# Reshaping a minibinder against a bacterial epimerase

A histidine marks this site, standing where a loop of the target runs into a helix, with more helical surface spread out beside it. The target is an epimerase from Gammaproteobacteria, possibly just one domain of the protein, and the binder is a 77-residue minibinder that presents a sheet of strands to it.

Target sequence: MKILVTGGNGFTGKYVVSAFEAAGYQVLVGVRSTPVLDKEVLFNILNKDSLCETLLKYRPDGIIHLAGSAFVGEGDSSVFYLNNTVGTLNLIEAIKLSGIDIKKVIVSSSANIYGNPTVSTIDESIEPIPVNHYASSKLAMESMLKGWYSQIPVIVTRPFNYTGVGQGINFLVPKIVSHFKRNCDVIELGNIDVERDFSDVSEIATCYLKLFESEHTSTVVNLCSGNSTSLKKIIEDMESISGHRMEVRINPAFVRSNEIKILRGDNAKLRNMINFAPSGILHHTLDKMFNS

Starting binder: MRRYYKYDDDGYYYVTEYDDDGNFYLEVYLLDDKDDDGNKVRRLLIVIEITPKGSLFYFKQDKDGNWYLPYEKEYDV

A model of the two together, with the target as the first chain:
């Protein structure tokens, strides 16, 4: 079987590509510009005709759609809506127009669409309430995909937070790990008492593989560990791992108003769909990142 | 029909709604302008409409306040 991974060169994509290759799949990596590596193919989600050409040429049996704009702060808000909402529609239309025999498409949404719910444990029945452009664009994407469930076999994933070796230092956990690796004296953070659901990125990649191999289609599923961890606990773990301590300075500019104290995912649906049994311990993930 | 709204620390205000026909609307406002009397107002910046058949209408207001349609796809005839 042949799998096309959009965003396959990104942090998450590299782990997803590795998981599918290790399972014996031929994997193609969709890139927005001139392909460099042999497995790379031109796949710009903003150019529907080009998508159709690539789909007809390579005829993948499945697509893992990870490409989109990450949450990187305020810029031109159109980037989020064009890449995440319109780009996904272009992909779906290209599949339909090409007429290829696709077995399954897995589209990455985000748990960010849930916003700030009134409950601390979130299952898929909780109504999404976006609180930023990224989450808003993903919710619009999900709403659009719902109209296609009868035509294209789609699974929508809602990953909670995840981390691992190779994650960019502009993200929170790698920023913390990097400061400990460099023996910094100070780190500036927001509210360190908040708790979030963190997974090892390798477990997330395994979820994509197992969801693709499952009989399930045309549904939405959380990807999460079901546990919560505070930033304070992450810092304490890093102190233990590194043998180093630094001053944690709370920067008011990094503190969001209306920030939820504890936010974790419910993974009961994921467990039922793929017999998911999370084995990753965040401390072990942090240790790998520190020693990489 | 459900109508949900929240806003972030940057003054953006997000409204989601389904109408009786199942159309989904996402509206994004900025709460930071003042009218001629000095009252704070919400300026509508973005409207996304998605029909049950997957039609998508993406309306945006430019920096001069003019509405335009960066993307439109309608599937029903």
């Amino acid at each position: 079987m042949k799998i096309l991974v959009t965003g396959g060169n990104g942090f998450t994509g590299k782990y997803v590509v590795s998981a599918f290759e290790a399972a014996g799949y031929q994997v193609l990596v969709g890139v927005r510009s001139t392909p460099v590596l042999d497995k790379e193919v031109l796949f710009n989600i903003l150019n529907k005709d080009s998508l159709c050409e690539t789909l007809l040429k390579y005829r993948p049996d499945g697509i893992i759609h990870l490409a989109g704009s990450a949450f990187v702060g305020e810029g031109d808000s159109s980037v989020f809506y064009l890449n995440n909402t319109v780009g996904t529609l272009n992909l779906i239309e290209a599949i339909k127009l090409s007429g290829i025999d696709i077995k399954k498409v897995i589209v990455s949404s985000s748990a960010n669409i849930y916003g700030n719910p009134t409950v601390s444990t979130i299952d898929e029945s909780i109504e999404p309430i976006p609180v930023n452009h990224y989450a808003s664009s993903k919710l619009a994407m999900e709403s659009m995909l719902k109209g296609w469930y009868s035509q294209i076999p789609v699974i929508v994933t809602r990953p909670f937070n995840y981390t691992g070796v190779g994650q960019g230092i502009n993200f929170l956990v790698p920023k913390i790990v990097s400061h400990f690796k460099r023996n910094c004296d100070v780190i500036e953070l927001g509210n360190i008492d908040v708790e979030r659901d963190f997974s090892d990125v390798s477990e997330i990649a395994t979820c994509y593989l197992k969801l693709f191999e499952s009989e399930h289609t045309s549904t939405v599923v959380n990807l999460c560990s079901g546990n919560s961890t505070s930033l304070k606990k992450i810092i304490e773990d890093m102190e233990s791992i590194s043998g180093h301590r630094m001053e944690v300075r709370i920067n008011p500019a990094f503190v969001r108003s209306n920030e939820i104290k504890i936010l974790r995912g419910d993974n009961a649906k994921l467990r039922n769909m793929i017999n998911f049994a999370p084995s990753g311990i965040l401390h072990h993930t942090l240790d790998k990142m520190f020693n990489s | 029909m459900r109508r949900y709204y929240k806003y972030d620390d940057d003054g953006y205000y997000y409204v989601t709604e389904y109408d009786d026909d199942g159309n989904f609307y996402l509206e994004v406002y900025l709460l930071d302008d003042k009218d001629d009397d000095g009252n704070k107002v919400r300026r509508l910046l973005i409207v996304i409409e998605i029909t049950p058949k997957g039609s998508l209408f993406y309306f945006k207001q430019d920096k001069d306040g003019n509405w335009y349609l960066p993307y439109e796809k309608e599937y029903d005839v």

All structures and outcomes here are computed, not measured: changes in binding reflect how a structure prediction model rates each variant's interface.

In the starting model, the target's histidine, His133, meets binder Tyr12 and Tyr14. The middle strands lie across target Tyr81, Leu139, Ala140 and Ser143, and the end of the binder chain reaches target Glu93 and Trp148. Each step mutates the best design so far and is compared with it.

## Step 1: tyrosine 14 to threonine

Changing tyrosine 14 to threonine gives a variant that underperforms the starting design in silico. On the second strand, Tyr14 lies along target Pro130, Val131, Asn132, His133 and Ser136, and hydrogen-bonds to the His133 backbone. With threonine, the model cannot place the binder reliably. Threonine keeps a hydroxyl but probably lacks the reach and surface to replace the ring, so tyrosine stays.

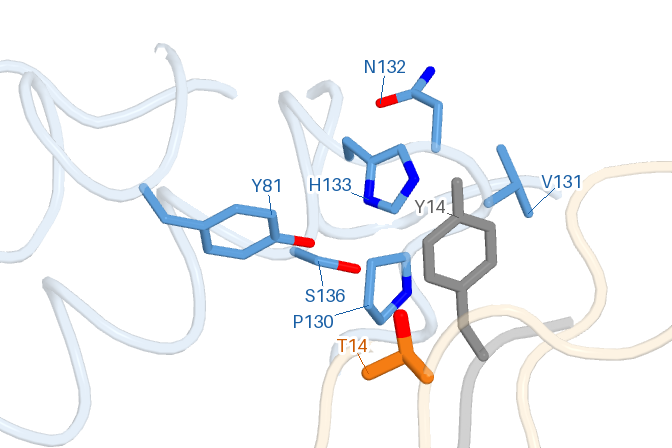
Tyrosine 14 to threonine, with the old side chain in gray, the new one in orange and target residues, including Val131, Asn132 and His133, in blue. Here and below, any dashes link polar atoms that lie close in one sampled model; the text follows the consensus of the predictions, so the two can differ.

## Step 2: aspartate 8 to asparagine, tyrosine 58 to phenylalanine

Together, aspartate 8 to asparagine and tyrosine 58 to phenylalanine outperform the starting design in silico, and both are carried forward. On the first strand, Asp8 only grazes target Val131 and Asn132, and Asn8 finds no consistent partner. On the fifth, Phe58 keeps the tyrosine's contacts with target Tyr81 and Leu82 and adds Ser78. Binder Asp9, meanwhile, loses a hydrogen bond to target Ser257.

Shedding a hydroxyl may let the ring settle against a largely nonpolar patch, and shedding a charge may also help, but the two effects cannot be separated.

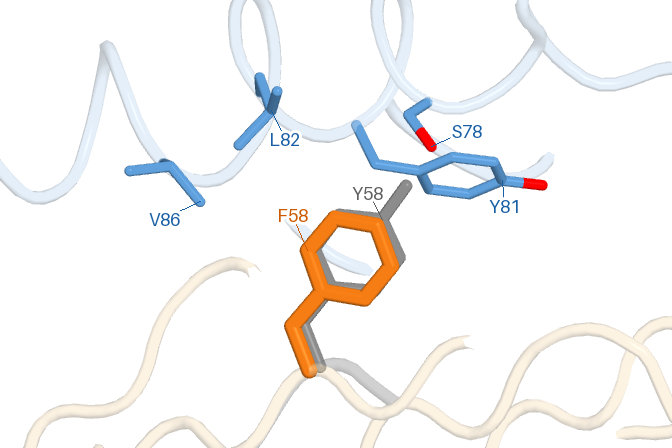
Tyrosine 58 to phenylalanine, beside target Ser78, Tyr81, Leu82 and Val86.

## Step 3: leucine 26 to glutamate, tyrosine 75 to aspartate

With leucine 26 changed to glutamate and tyrosine 75 to aspartate, the binder underperforms in silico, and neither mutation is kept. Glu26, on the third strand, retains the leucine's contact with target Ser136 and adds a hydrogen bond to it. In the terminal loop, Asp75 gives up the tyrosine's hydrogen bond to target Glu93 and its packing against Glu93 and Trp148.

Either could be responsible: one brings a charge into a fairly nonpolar region, and the other puts an acid where an acidic target residue had a partner.

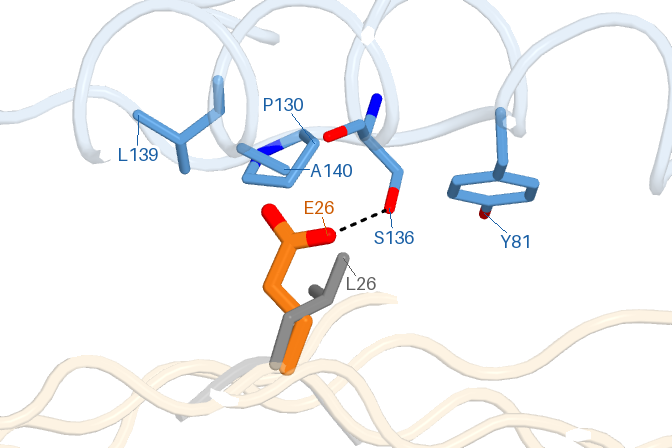
Leucine 26 to glutamate, among target Tyr81, Ser136, Leu139 and Ala140.

## Step 4: tyrosine 5 to tryptophan

Tyrosine 5 to tryptophan performs about level with the best design so far. Tyr5, on the first strand, has no lasting contact with the target, whereas the larger ring reaches target Glu127 and Ile129. That extra contact brings no clear predicted benefit, and the mutation is set aside.

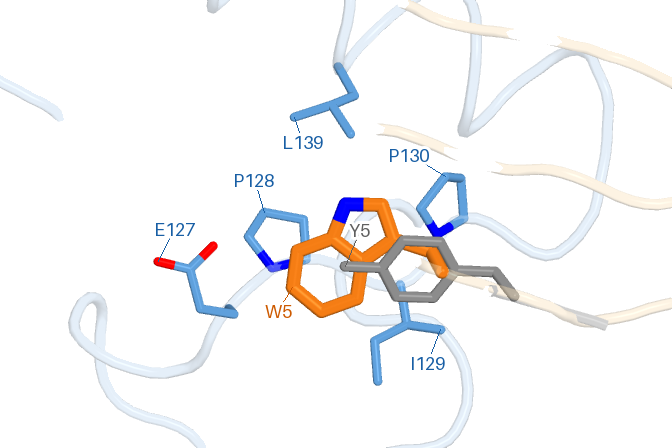
Tyrosine 5 to tryptophan, near target Glu127, Pro128 and Ile129.

## Step 5: tyrosine 7 to leucine

Replacing tyrosine 7 with leucine makes the design underperform in silico. Tyr7, also on the first strand, merely brushes target Val131. Leu7 sits against Val131, Asn132 and His133, and binder Asn8 gains a backbone-to-backbone hydrogen bond with Val131.

However, binder Tyr14 loses its contacts with Val131 and Asn132 and its bond to the His133 backbone. The leucine seems to compete for the same spot and make poorer use of it, so Tyr7 remains.

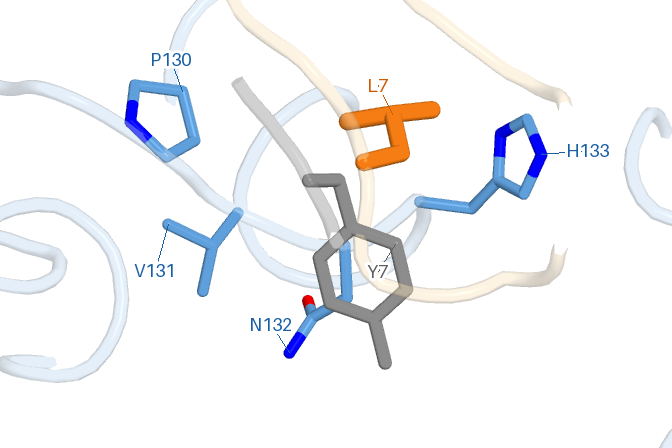
Tyrosine 7 to leucine, beside target Val131, Asn132 and His133.

## Step 6: isoleucine 48 to phenylalanine, glycine 54 to leucine

The pairing of isoleucine 48 to phenylalanine with glycine 54 to leucine underperforms by a wide margin in silico and is dropped. Ile48, on the fourth strand, rests against target Tyr81 and Ala140, while Gly54, on the fifth, skims Met144, Gly147 and Trp148. The variant has no dependable docked position. Both mutations add bulk close to target helices, so crowding is plausible, though either alone might be the cause.

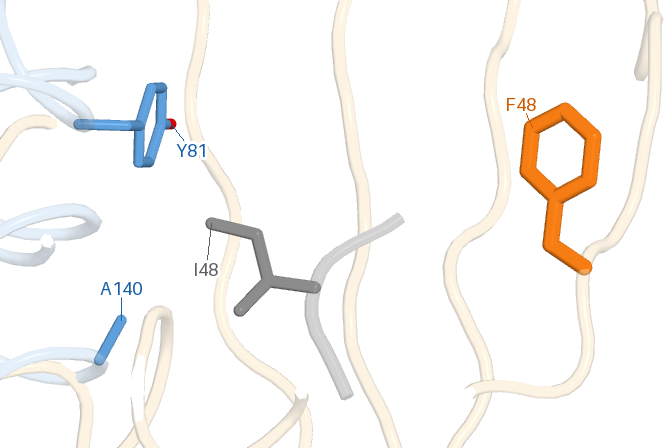
Isoleucine 48 to phenylalanine, with the variant laid onto the earlier design's pose beside target Tyr81 and Ala140.

## Step 7: phenylalanine 24 to leucine

Phenylalanine 24 to leucine outperforms the best design so far in silico and takes its place. On the third strand, Phe24 touches target Leu139 and Ser143, while Leu24 here touches only Leu139. Other parts of the binder adjust: Leu26 moves from target Ser136 to Ala140, Leu56 meets Val86, and Lys73 meets Leu89. A smaller side chain that is still hydrophobic may allow the sheet to seat better on the helices.

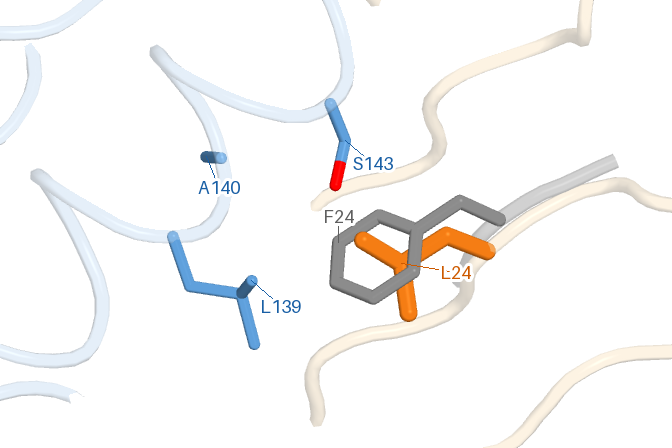
Phenylalanine 24 to leucine, facing target Leu139, Ala140 and Ser143.

## Step 8: lysine 6 to tyrosine

Swapping lysine 6 for tyrosine leaves performance in silico essentially unchanged. By this stage Lys6, on the first strand, has no regular target partner. Tyr6 hydrogen-bonds to target Asn116 and Asn258 and leans on Val131 and Asn258. Binder Arg2 and Tyr18 also reach target Glu127, and Thr16 reaches Pro130, while Leu56 leaves Val86. The contacts do not explain why so much gain counts for so little, and lysine stays.

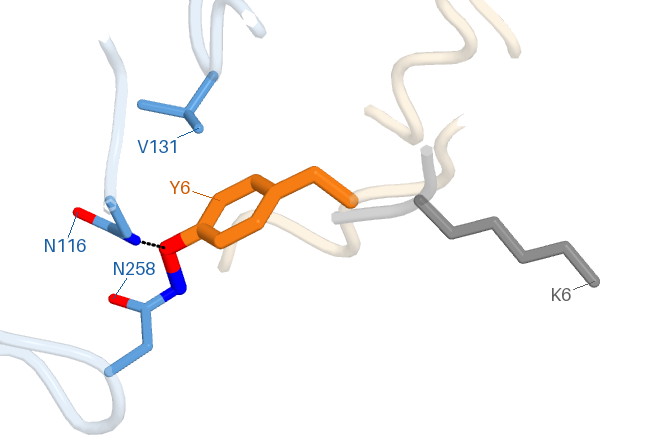
Lysine 6 to tyrosine, with target Asn116, Val131 and Asn258.

## Step 9: leucine 26 to methionine, valine 28 to tyrosine

Combining leucine 26 to methionine with valine 28 to tyrosine produces a design that underperforms heavily in silico, so both are discarded. These third-strand neighbors face the target, with Leu26 against Ala140 and Val28 just within reach of Tyr81 and His133. After the mutations, the model finds no convincing placement. A tyrosine may be too large for the space between those two target rings, although the longer methionine could contribute too.

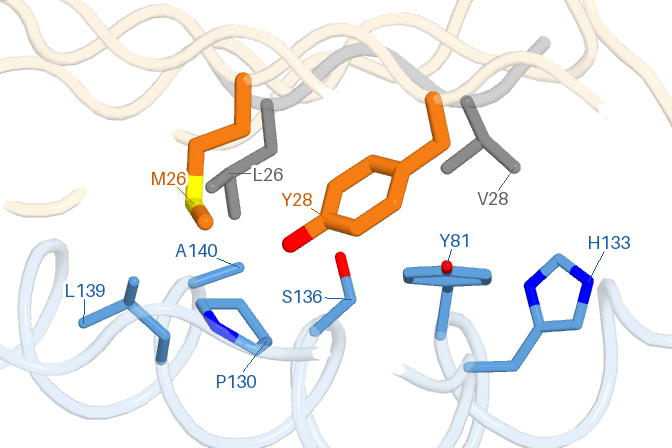
Valine 28 to tyrosine and leucine 26 to methionine, with the variant laid onto the earlier design's pose near target Tyr81, His133 and Ala140.

## Step 10: lysine 53 to tyrosine, tyrosine 75 to phenylalanine

The variant carrying lysine 53 to tyrosine and tyrosine 75 to phenylalanine underperforms in silico and goes no further. Loop position 53 stays marginal, with lysine grazing target Gly147 and tyrosine grazing Gly147 and Trp148. Phe75 loses both the hydrogen bond to target Glu93 and the contact with Trp148, and only comes near Leu46. Binder Tyr71 and Lys73 also leave target Leu89. The missing hydroxyl may loosen this end of the binder, but the mutation at 53 prevents a clean attribution.

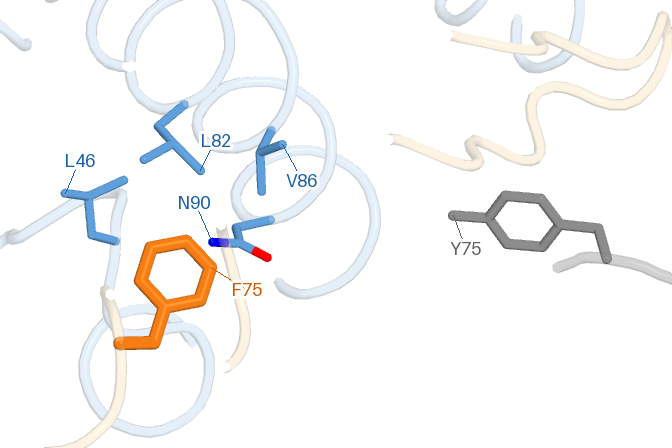
Tyrosine 75 to phenylalanine, with the old binder laid onto the new pose near target Leu46, Leu82, Val86 and Asn90.

## Step 11: tyrosine 75 to serine

On its own, tyrosine 75 to serine underperforms in silico. Ser75 holds neither target Glu93 nor Trp148, and the losses spread: binder Tyr71 leaves target Leu89, and Phe58 leaves Ser78. This mutation isolates the position and suggests that a hydroxyl needs the long aromatic side chain to deliver it to Glu93. Tyr75 is retained.

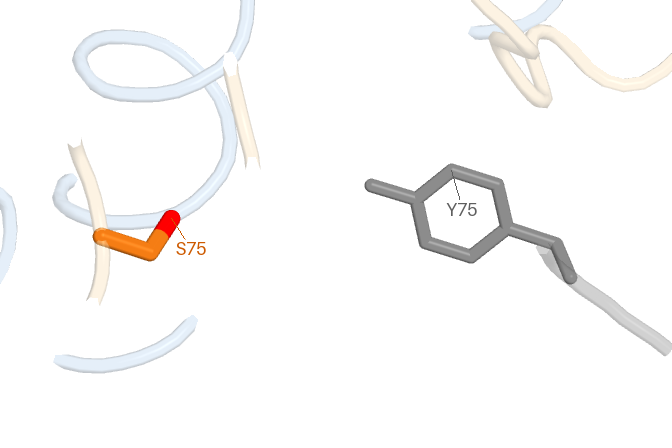
Tyrosine 75 to serine, with the old binder laid onto the new pose and no target residue close enough to draw.

## Step 12: tyrosine 5 to glutamate

With tyrosine 5 mutated to glutamate, the binder outperforms the best design so far in silico, and the change is adopted. Tyr5 by now touches target Ile129, and Glu5 makes no persistent target contact. The gains are among its neighbors, as binder Arg2 meets target Glu127, Lys6 meets Ile129, and Thr16 meets Pro130.

Since tryptophan here added contacts without benefit, position 5 may matter mostly through how the sheet's edge settles against the target loop. That is only an inference, as similar neighboring gains brought nothing in step 8.

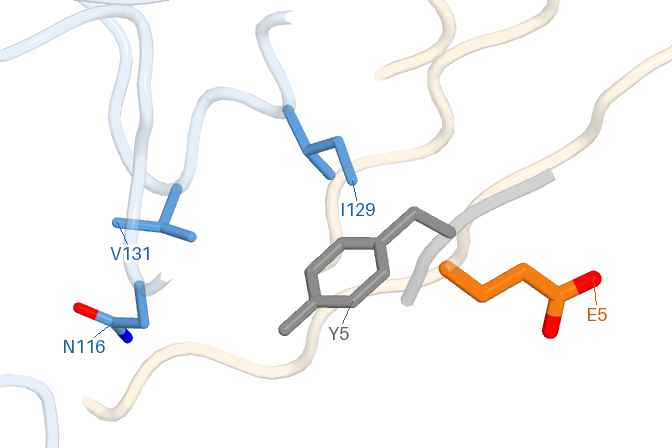
Tyrosine 5 to glutamate, near target Asn116, Ile129 and Val131.

## Step 13: leucine 24 to phenylalanine

Taking leucine 24 to phenylalanine, its original identity, yields a design that underperforms in silico. Leu24 now touches target Leu139 and Ser143, and the ring adds Ala140. Binder Tyr14 and Leu26 gain contacts as well, but Arg2, Tyr4 and Tyr18 all lose their hold on target Glu127. The bulkier residue appears to shift the sheet at the expense of its edge. In agreement with step 7, leucine stays.

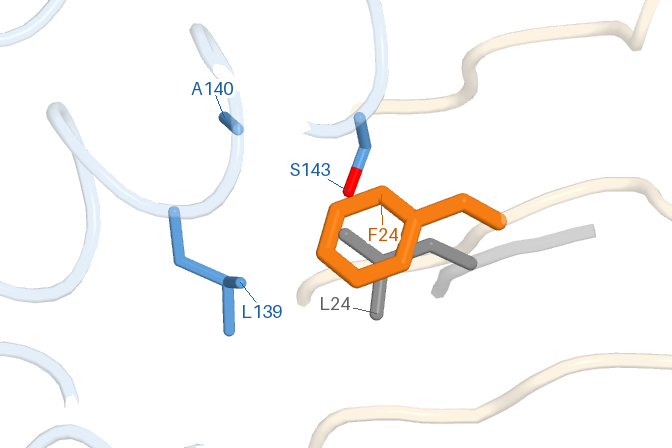
Leucine 24 to phenylalanine, against target Leu139, Ala140 and Ser143.

## Step 14: aspartate 9 to asparagine, leucine 24 to asparagine

Aspartate 9 to asparagine, made alongside leucine 24 to asparagine, underperforms severely in silico, and the pair is rejected. Loop residue Asp9 has by now regained its hydrogen bond to target Ser257, which Asn9 lacks. Asn24 hydrogen-bonds to target Ser143 but abandons Leu139. Binder Arg2 and Tyr4 release target Glu127, and Thr16 releases Pro130. A polar amide is probably a poor partner for Leu139, though the loss at position 9 may share the blame.

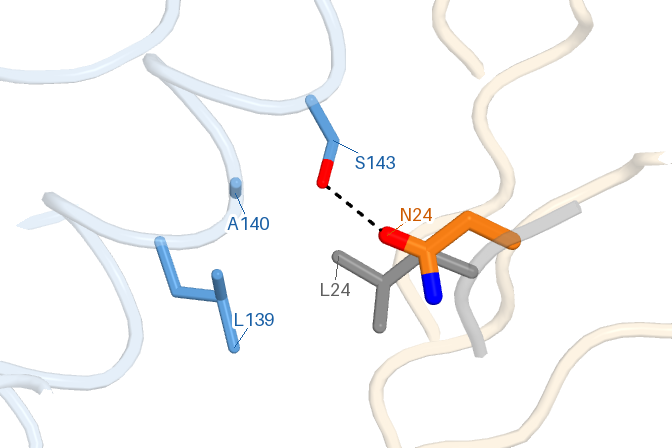
Leucine 24 to asparagine, beside target Leu139, Ala140 and Ser143.

## Step 15: threonine 16 to valine

Mutating threonine 16 to valine causes the binder to underperform in silico. On the second strand, Val16 keeps the threonine's contact with target Pro130 and adds Leu139. Binder Leu24 in turn loses Leu139, and the hydrogen bonds from Tyr4 to target Glu127 and from Tyr18 to the Pro128 backbone disappear. The two side chains are similar in size, so the more hydrophobic one may be drawing the strand toward Leu139 and away from those polar partners. Threonine remains.

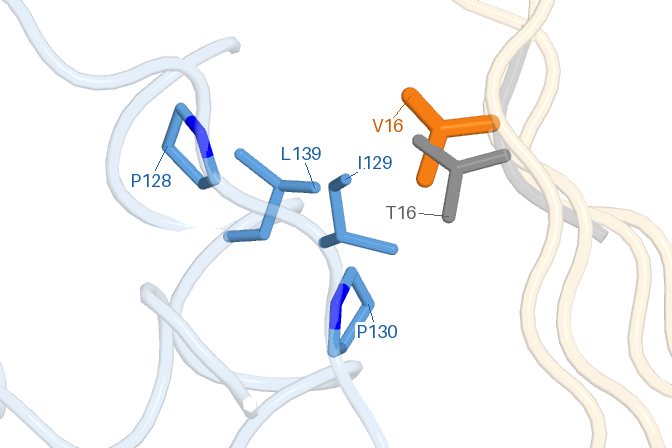
Threonine 16 to valine, near target Pro128, Pro130 and Leu139.

## Step 16: tyrosine 14 to phenylalanine, leucine 24 to phenylalanine

Tyrosine 14 to phenylalanine plus leucine 24 to phenylalanine underperforms in silico, and neither is carried forward. Phe14 still lies along target Val131, Asn132 and His133 and adds Ser136, but it cannot make the hydrogen bond to the His133 backbone. Phe24 again adds target Ala140, while binder Arg2, Tyr4 and Tyr18 again let go of Glu127. Because Phe24 is unfavorable by itself, this step does not establish what the Tyr14 hydroxyl is worth.

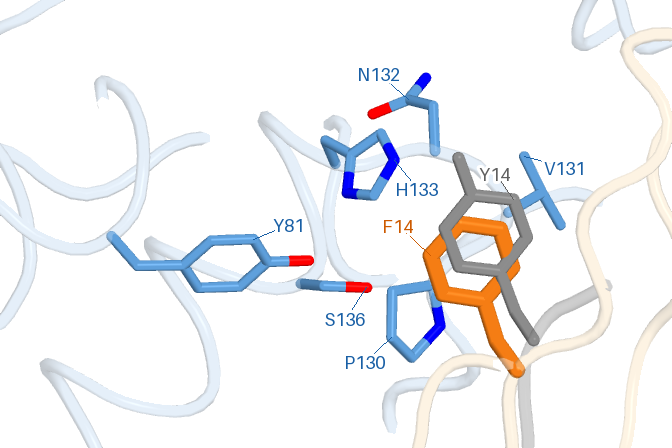
Tyrosine 14 to phenylalanine, beside target Val131, Asn132, His133 and Ser136.

## The resulting design

The best design overall comes from step 12 and carries four mutations: tyrosine 5 to glutamate, aspartate 8 to asparagine, phenylalanine 24 to leucine and tyrosine 58 to phenylalanine. It far outperforms the starting design in silico, and its interface is predicted with confidence.

Final binder: MRRYEKYNDDGYYYVTEYDDDGNLYLEVYLLDDKDDDGNKVRRLLIVIEITPKGSLFFFKQDKDGNWYLPYEKEYDV

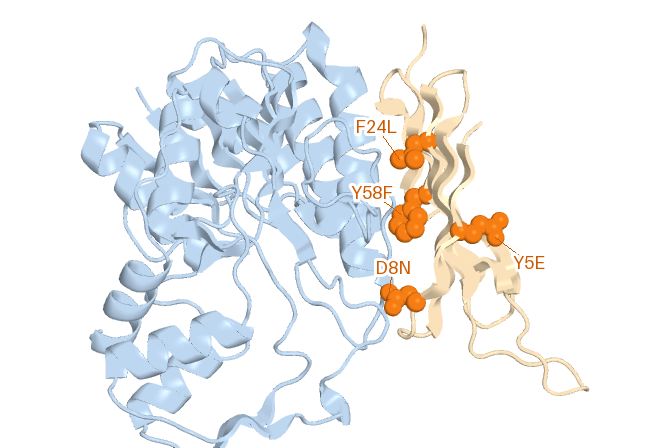
The whole final complex, with the target in pale blue, the binder in pale orange and side chains that differ from the start as orange spheres.

## What this target wants from a binder

The predictions favor a tyrosine at each end of the interface. Binder Tyr14 covers the target from Val131 to His133 and bonds to its backbone, while Tyr75 links Glu93 and Trp148, beside a salt bridge from binder Lys73 to Glu93. Shortening either tyrosine weakens predicted binding.

Between them, the models favor moderately sized hydrophobic side chains. Binder Leu24, Leu26 and Ile50 cover the target helix bearing Leu139 and Ala140, while Ile46, Ile48, Leu56, Phe58 and Tyr71 cover the one running from Tyr81 to Leu89. Leucine is preferred to phenylalanine at 24. Added bulk or polarity in this center looks risky, although most of that evidence comes from paired mutations.

Along the target's loop, the predictions favor polar partners: binder Arg2, Tyr4 and Tyr18 around Glu127 and Pro128, Thr16 against Pro130, and Asn8 bonded to the Val131 backbone. Glutamate is preferred to an aromatic residue at 5, even without a steady contact of its own. The mutations to avoid are those that win a local contact while displacing Tyr14 or loosening the hold on Glu127.